Minibinder variants against the bacterial ferric uptake regulation protein

The target was the bacterial ferric uptake regulation protein.

Target sequence: MDIKRAQKLFVQFLRDNNFKVTKERLMLLEELLTSDGHLDADTLLFQVRQRGKKASRATVYRTLELLVQCGLARKSRLGREHYVYEKVTPGQRHDHMVCVQCGKIIEFFDPELEARQRQVCQEHGFRPSYFALQIHGVCADCRKAE

Starting binder sequence: PDLDDSVWVIFYTDDDPDDDNVFLIVFFKDKDGNEQSLQVEFPAGMEDEAYAYIKRVVDLYRQ

All structures and binding outcomes described here were computed rather than measured.

With Asp14Tyr, the first candidate was predicted to bind far less well than its parent, the starting design. Binder Asp14 had rested against target Lys23 from a loop, and the tyrosine variant could not be placed reliably on the target. A bulky ring may not fit this part of the loop.

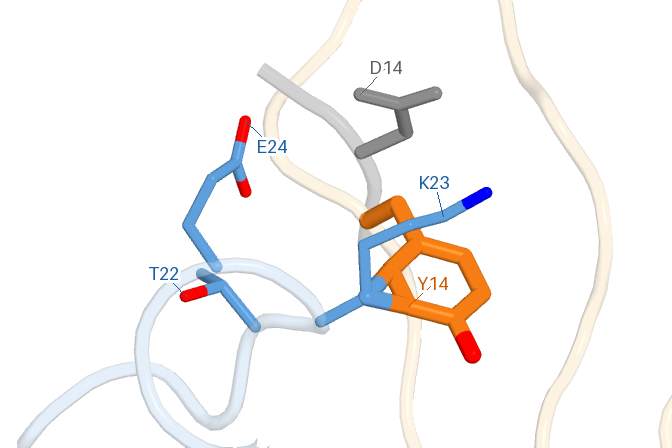
Asp14Tyr beside target Thr22, Lys23 and Glu24, with the old side chain gray, the new one orange and the target's residues blue. Here and below, any dashes link polar atoms that lie close in one sampled model; the text follows the consensus of the predictions, so the two can differ.

With Ile25His/Phe27Gln in place, modelled binding was much worse. On the parent's second strand, Ile25 lay against target Gln7 and Leu26, and Phe27 covered target Gln7, Lys8 and Val11. No dependable complex emerged, possibly because polar side chains were poor substitutes for a hydrophobic pair facing the target's helices.

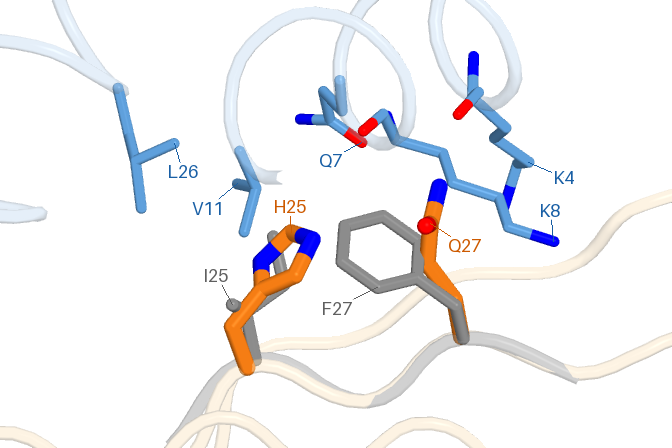
Ile25His/Phe27Gln laid onto the parent's pose, near target Gln7, Lys8, Val11 and Leu26.

Phe23Arg/Glu35Leu greatly weakened the predicted interaction and left the binding mode uncertain. Binder Phe23, on the second strand, had touched target Lys23, while Glu35, on the third, had met target Arg5 and formed a salt bridge with Lys8. Placing a positive charge near one lysine and removing the acidic partner of another could both have hurt.

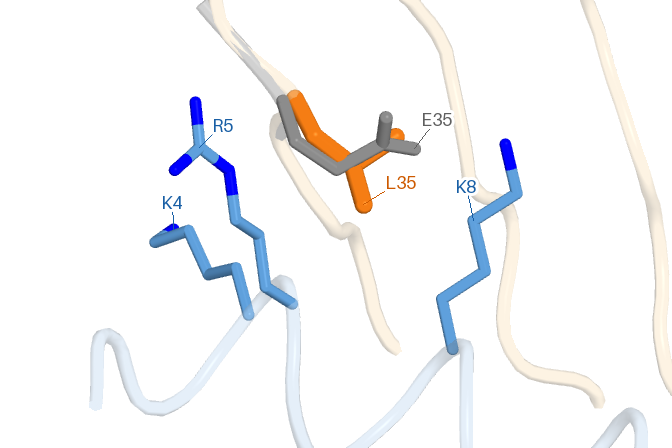
Glu35Leu laid onto the parent's pose, near target Lys4, Arg5 and Lys8.

For the candidate carrying Asp14Gln, affinity was expected to hold about steady. Glutamine leaned on target Lys23 as aspartate had, which suggested that a negative charge was not essential at this loop position. The parent was kept.

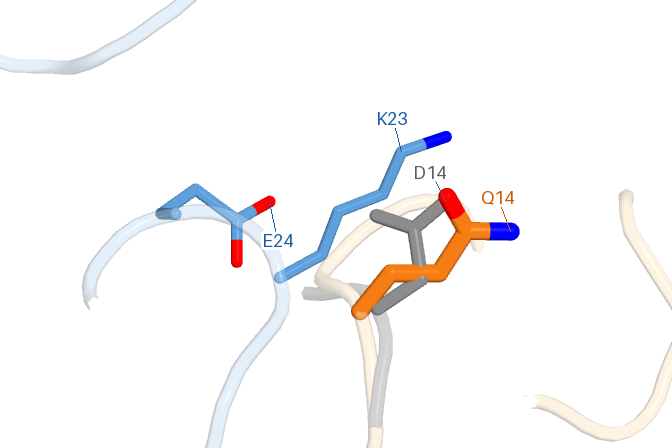
Asp14Gln beside target Lys23 and Glu24.

After Phe23Leu/Phe27Asp, the binder was predicted to hold the target far more loosely than the parent did. The replacements removed the rings that had met target Lys23 and the Gln7, Lys8 and Val11 patch, and no credible arrangement was found. Burying a carboxylate against target Val11 would probably be costly, though the two effects could not be separated.

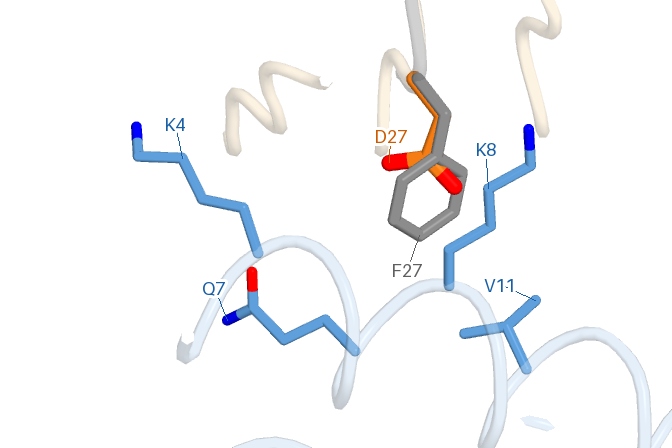
Phe27Asp laid onto the parent's pose, near target Gln7, Lys8 and Val11.

Phe27Leu/Gln36Val, compared with the parent, was predicted to reduce affinity sharply, and its contacts could not be trusted. Binder Gln36, on the third strand, had only grazed target Lys4, whereas Phe27 lay across the helix. Leucine may have lacked the ring's broad face, although the valine could also have contributed.

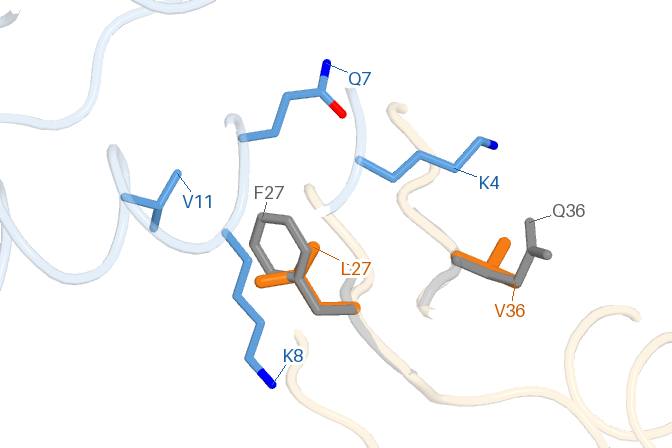
Phe27Leu/Gln36Val laid onto the parent's pose, near target Lys4, Gln7, Lys8 and Val11.

With Tyr12Phe/Phe27Tyr, the candidate ranked far below the parent in predicted binding and had no well-defined placement. Binder Tyr12 had nestled against target Val21, Thr22, Lys23 and Leu26. The pair merely took a hydroxyl from that loop residue and added one at position 27, so at least one site seemed sensitive to small changes in shape or polarity.

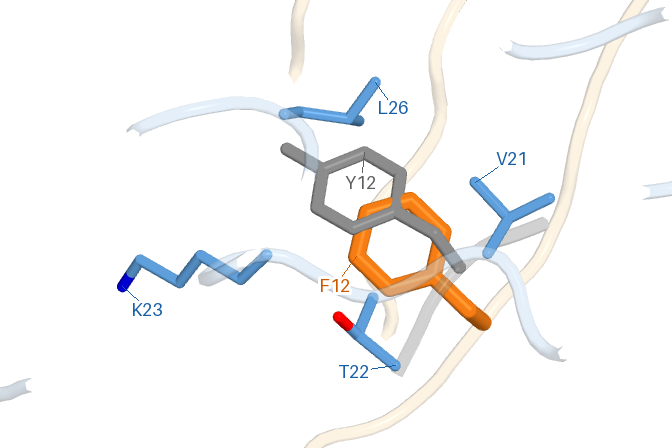
Tyr12Phe laid onto the parent's pose, near target Val21, Thr22, Lys23 and Leu26.

With Asp14Ser in place, modelled binding was much better. Serine kept the contact with target Lys23 and added a hydrogen bond to target Glu24. Elsewhere, binder Asp19 gained a salt bridge with target Lys23, while binder Ile25 lost touch with target Leu26. A small hydroxyl donor probably suited the neighbouring glutamate better than another acid did. This candidate became the parent.

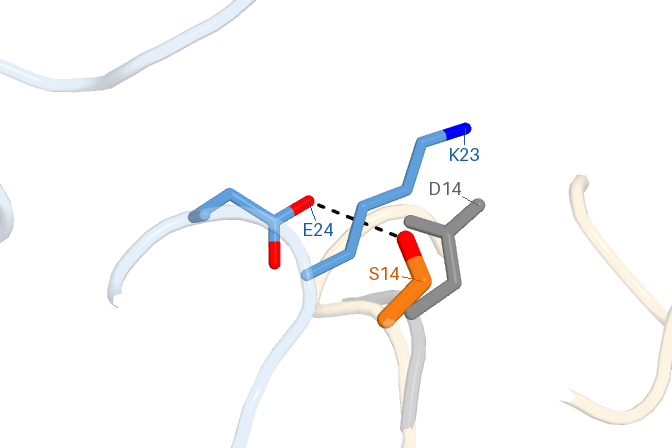
Asp14Ser beside target Lys23 and Glu24.

Phe27Leu/Gln36Met severely weakened the computed interaction relative to the new parent. Binder Phe27 had covered target Gln7, Lys8 and Val11, and Gln36 had brushed target Lys4, but the variant gave no reliable complex. Leucine at position 27 had now fared badly with two different partners, which pointed toward the missing ring without isolating it.

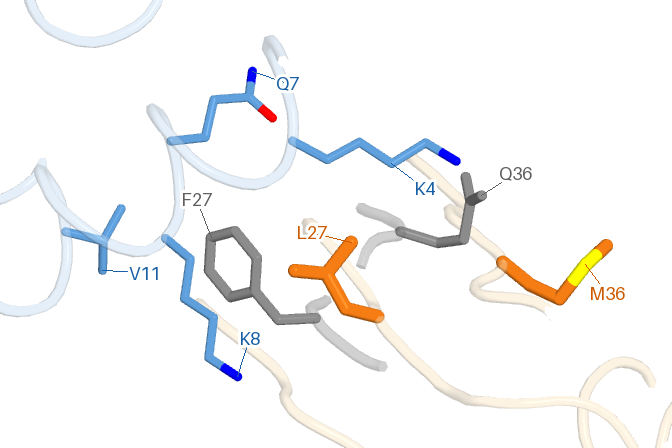
Phe27Leu/Gln36Met beside target Lys4, Gln7, Lys8 and Val11.

For the candidate carrying Ile10Val/Asn34Glu, affinity was expected to rise. On the binder's first strand, Ile10 had touched target Val11 and Arg15, and the shorter valine kept only Val11. Neither residue at position 34, on the third strand, made a lasting target contact. Binder Ile25 regained target Leu26, and binder Ser37 exchanged a backbone hydrogen bond to target Lys4 for packing against it. These contacts did not clearly explain the gain, though extra negative charge may have suited the basic helix. Both replacements were carried forward.

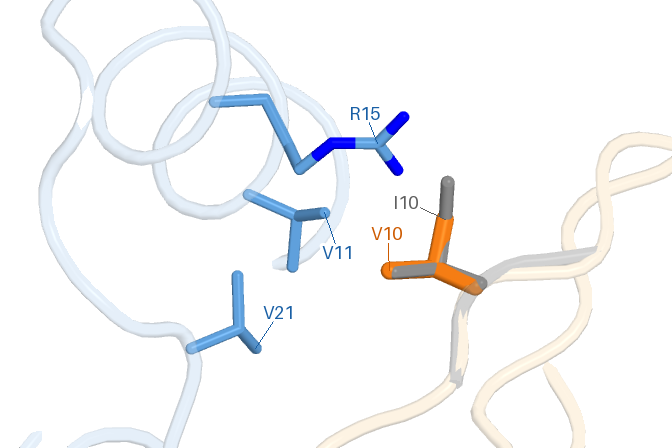
Ile10Val beside target Val11, Arg15 and Val21.

After Trp8Ser/Tyr12Trp, the predicted hold on the target was far looser than the parent's, with no convincing bound structure. Binder Trp8, on the first strand, had spread over target Lys8, Val11 and Gln12. Serine could hardly cover that surface, and tryptophan at position 12 may have crowded the tyrosine's site around target Val21 and Leu26.

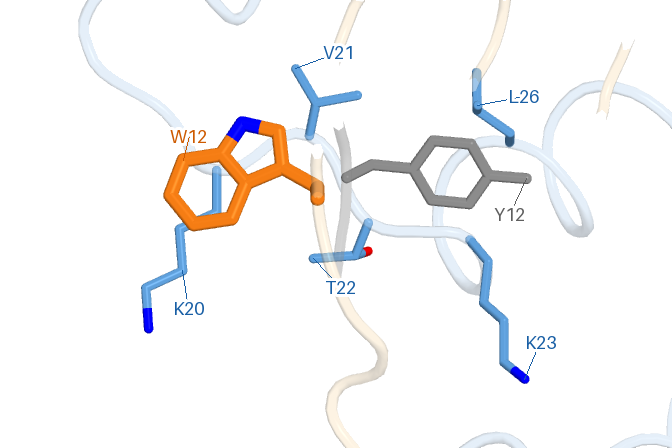
Tyr12Trp beside target Val21, Thr22, Lys23 and Leu26.

Phe27Glu/Gln39Asp was predicted to cut affinity far below the parent's, and the docking was uncertain. Binder Gln39, on the third strand, had only skimmed target Gln7, Leu26 and Glu30. Aspartate there might have repelled that glutamate, while the other replacement put a charge where the binder's ring had covered target Val11.

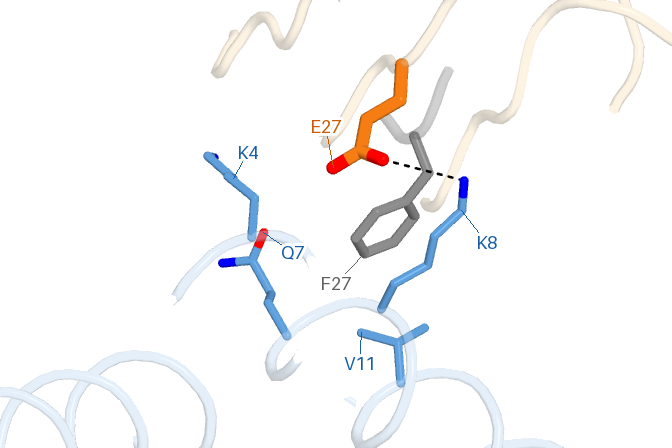
Phe27Glu beside target Lys4, Gln7, Lys8 and Val11.

With Thr13Asn/Asp15Pro, the candidate ranked far below the parent in computed binding. In the parent's loop, Thr13 formed backbone-to-backbone hydrogen bonds with target Val21 and Lys23, and Asp15 made a backbone hydrogen bond to target Glu24. The variant found no settled position. Proline restricts the backbone and lacks an amide hydrogen, so it may have disrupted this pairing, as might the change at position 13.

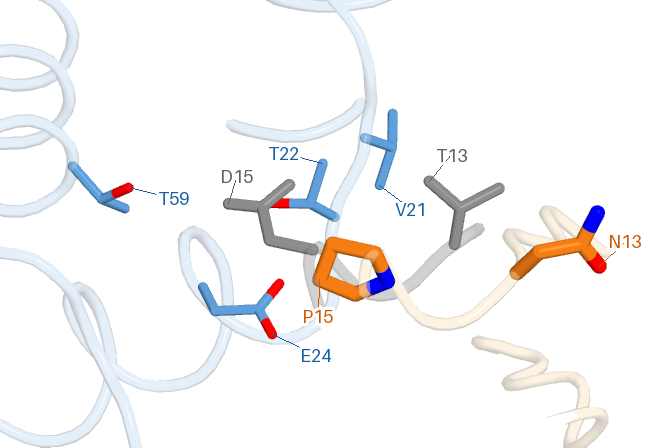
Thr13Asn/Asp15Pro laid onto the parent's pose, near target Val21, Thr22, Glu24 and Thr59.

With Phe27Val/Glu41Trp in place, modelled binding was much worse than the parent's, and no new contacts could be assigned. Binder Glu41, on the third strand, had scarcely reached target Lys23. Valine may have been too short to stand in for binder Phe27 against the target helix, and tryptophan added bulk while removing an acid near the lysine.

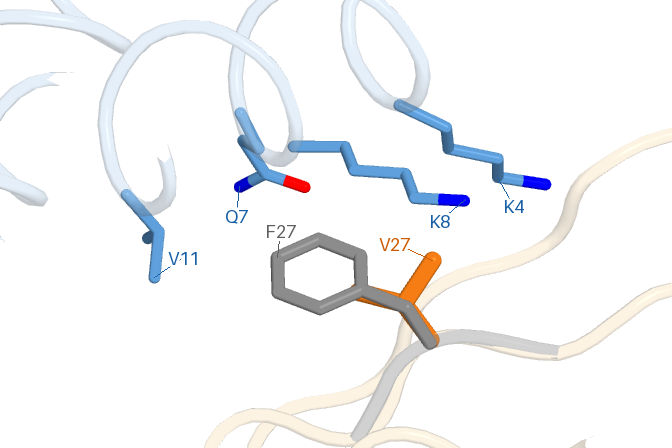
Phe27Val laid onto the parent's pose, near target Gln7, Lys8 and Val11.

Asp15Arg/Ser37Trp greatly weakened the predicted interaction and left the binder in no dependable orientation. Binder Asp15 had sat near the like charge of target Glu24, so arginine looked complementary. However, binder Ser37 had fitted against target Lys4 and hydrogen-bonded to Gln7, and tryptophan may have been too large there. Either replacement could have been responsible.

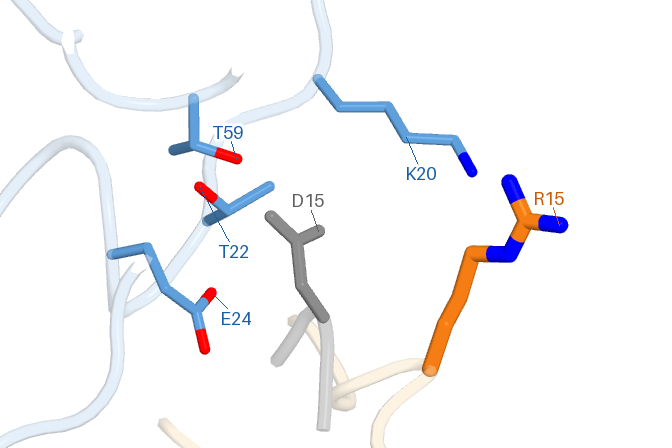
Asp15Arg laid onto the parent's pose, near target Lys20, Thr22, Glu24 and Thr59.

For the candidate carrying Ile25Phe/Gln36Met, affinity was expected to fall steeply. Binder Phe25 kept target Gln7 and Leu26 and also reached Val11, but Met36 lost the hydrogen bond that Gln36 made to target Lys4 in this parent. Binder Glu35 stopped packing against target Lys8, and binder Ser37 lost both target Lys4 and Gln7. The added hydrophobic contact apparently did not make up for a loosened third strand.

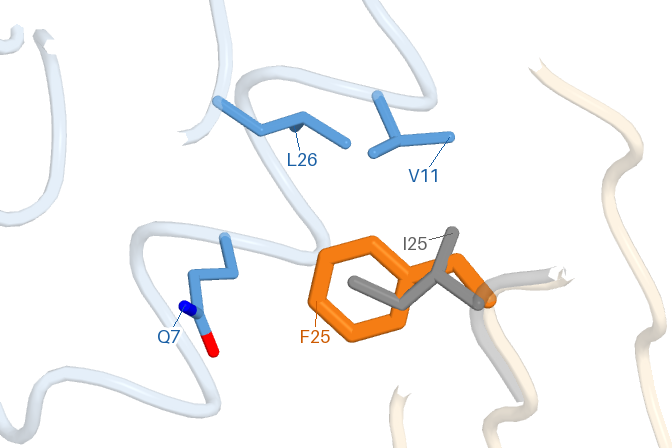
Ile25Phe beside target Gln7, Val11 and Leu26.

After Ser14Asn, the binder was predicted to hold the target more loosely than the parent did. Asparagine still touched target Lys23, but the hydrogen bond to target Glu24 disappeared, as did the salt bridge from binder Asp19 to target Lys23. As with glutamine earlier, a neutral polar side chain seemed insufficient to reproduce serine's geometry.

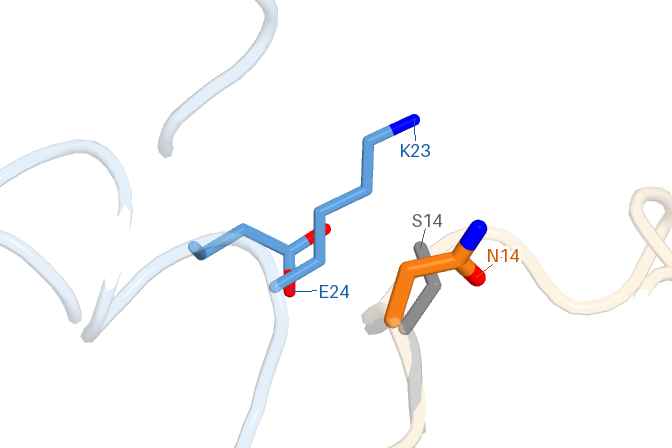
Ser14Asn beside target Lys23 and Glu24.

Asp15Tyr/Phe23Asp, compared with the parent, was predicted to reduce affinity greatly, and no trustworthy complex emerged. Binder Asp15 had rested on target Glu24 and made a backbone hydrogen bond to it, while binder Phe23 had lain against target Lys23. Tyrosine may have crowded the loop, and aspartate, despite its complementary charge, may have been a poor substitute for a ring along the lysine's hydrocarbon chain. The two effects could not be told apart.

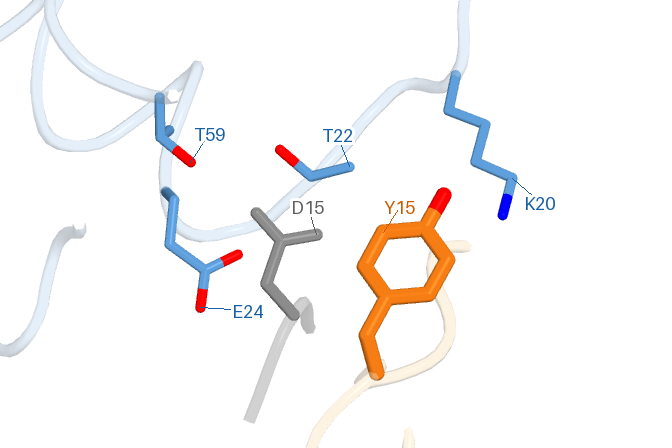
Asp15Tyr laid onto the parent's pose, near target Lys20, Thr22, Glu24 and Thr59.

With Phe11Pro/Phe23Tyr, the candidate ranked above the parent in predicted binding. Binder Tyr23 kept the ring against target Lys23 and added a hydrogen bond to it. On the first strand, Pro11 lightly touched target Val21, where Phe11 had made no lasting contact, and binder Val10 now reached target Arg15. The hydroxyl and a shift in the strand could each have helped, and both replacements were kept.

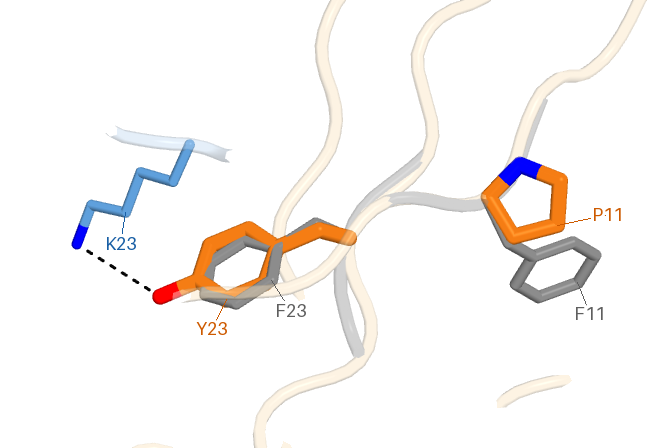
Phe11Pro/Phe23Tyr shown with target Lys23.

That candidate was the best of the series. It carried Ile10Val/Phe11Pro/Asp14Ser/Phe23Tyr/Asn34Glu and was predicted to bind far better than the start, with a confidently modelled interface.

Final binder sequence: PDLDDSVWVVPYTSDDPDDDNVYLIVFFKDKDGEEQSLQVEFPAGMEDEAYAYIKRVVDLYRQ

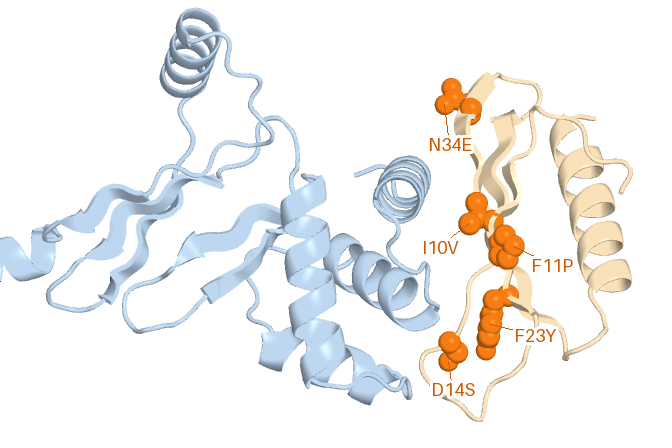
The whole final complex, with the target pale blue, the binder pale orange and the side chains that differ from the start as orange spheres.

The predictions favored a hydrophobic sheet face against the target's helices. Binder Trp8, Val10 and Phe27 gathered around target Val11, and binder Ile25 spanned target Gln7 and Leu26. Beside them, acidic and polar side chains suited the helix's basic end. In the final model, binder Glu34 and Glu35 formed salt bridges with target Arg5 and Lys8, respectively, binder Gln36 lay against target Lys4, and the binder's small Ser37 hydrogen-bonded to target Gln7.

Along target Val21 to Glu24, the predictions favored a binder loop with aromatic Tyr12, backbone hydrogen bonds from Thr13 and Asp15, and a small hydroxyl donor at position 14, where serine gave the only gain traced to a single replacement. Target Lys23 was best served by the ring and hydroxyl of binder Tyr23 together with the charge of Asp19.

The predictions disfavored tyrosine at binder position 14 and, less strongly, asparagine in place of serine. They also went against every candidate that replaced Phe27, removed the ring at position 8 or 23, altered Tyr12, Thr13, Asp15, Ile25 or Glu35, or put bulk at position 37. Those changes were only tried in pairs, so they marked positions to treat cautiously without establishing the cost of each alone.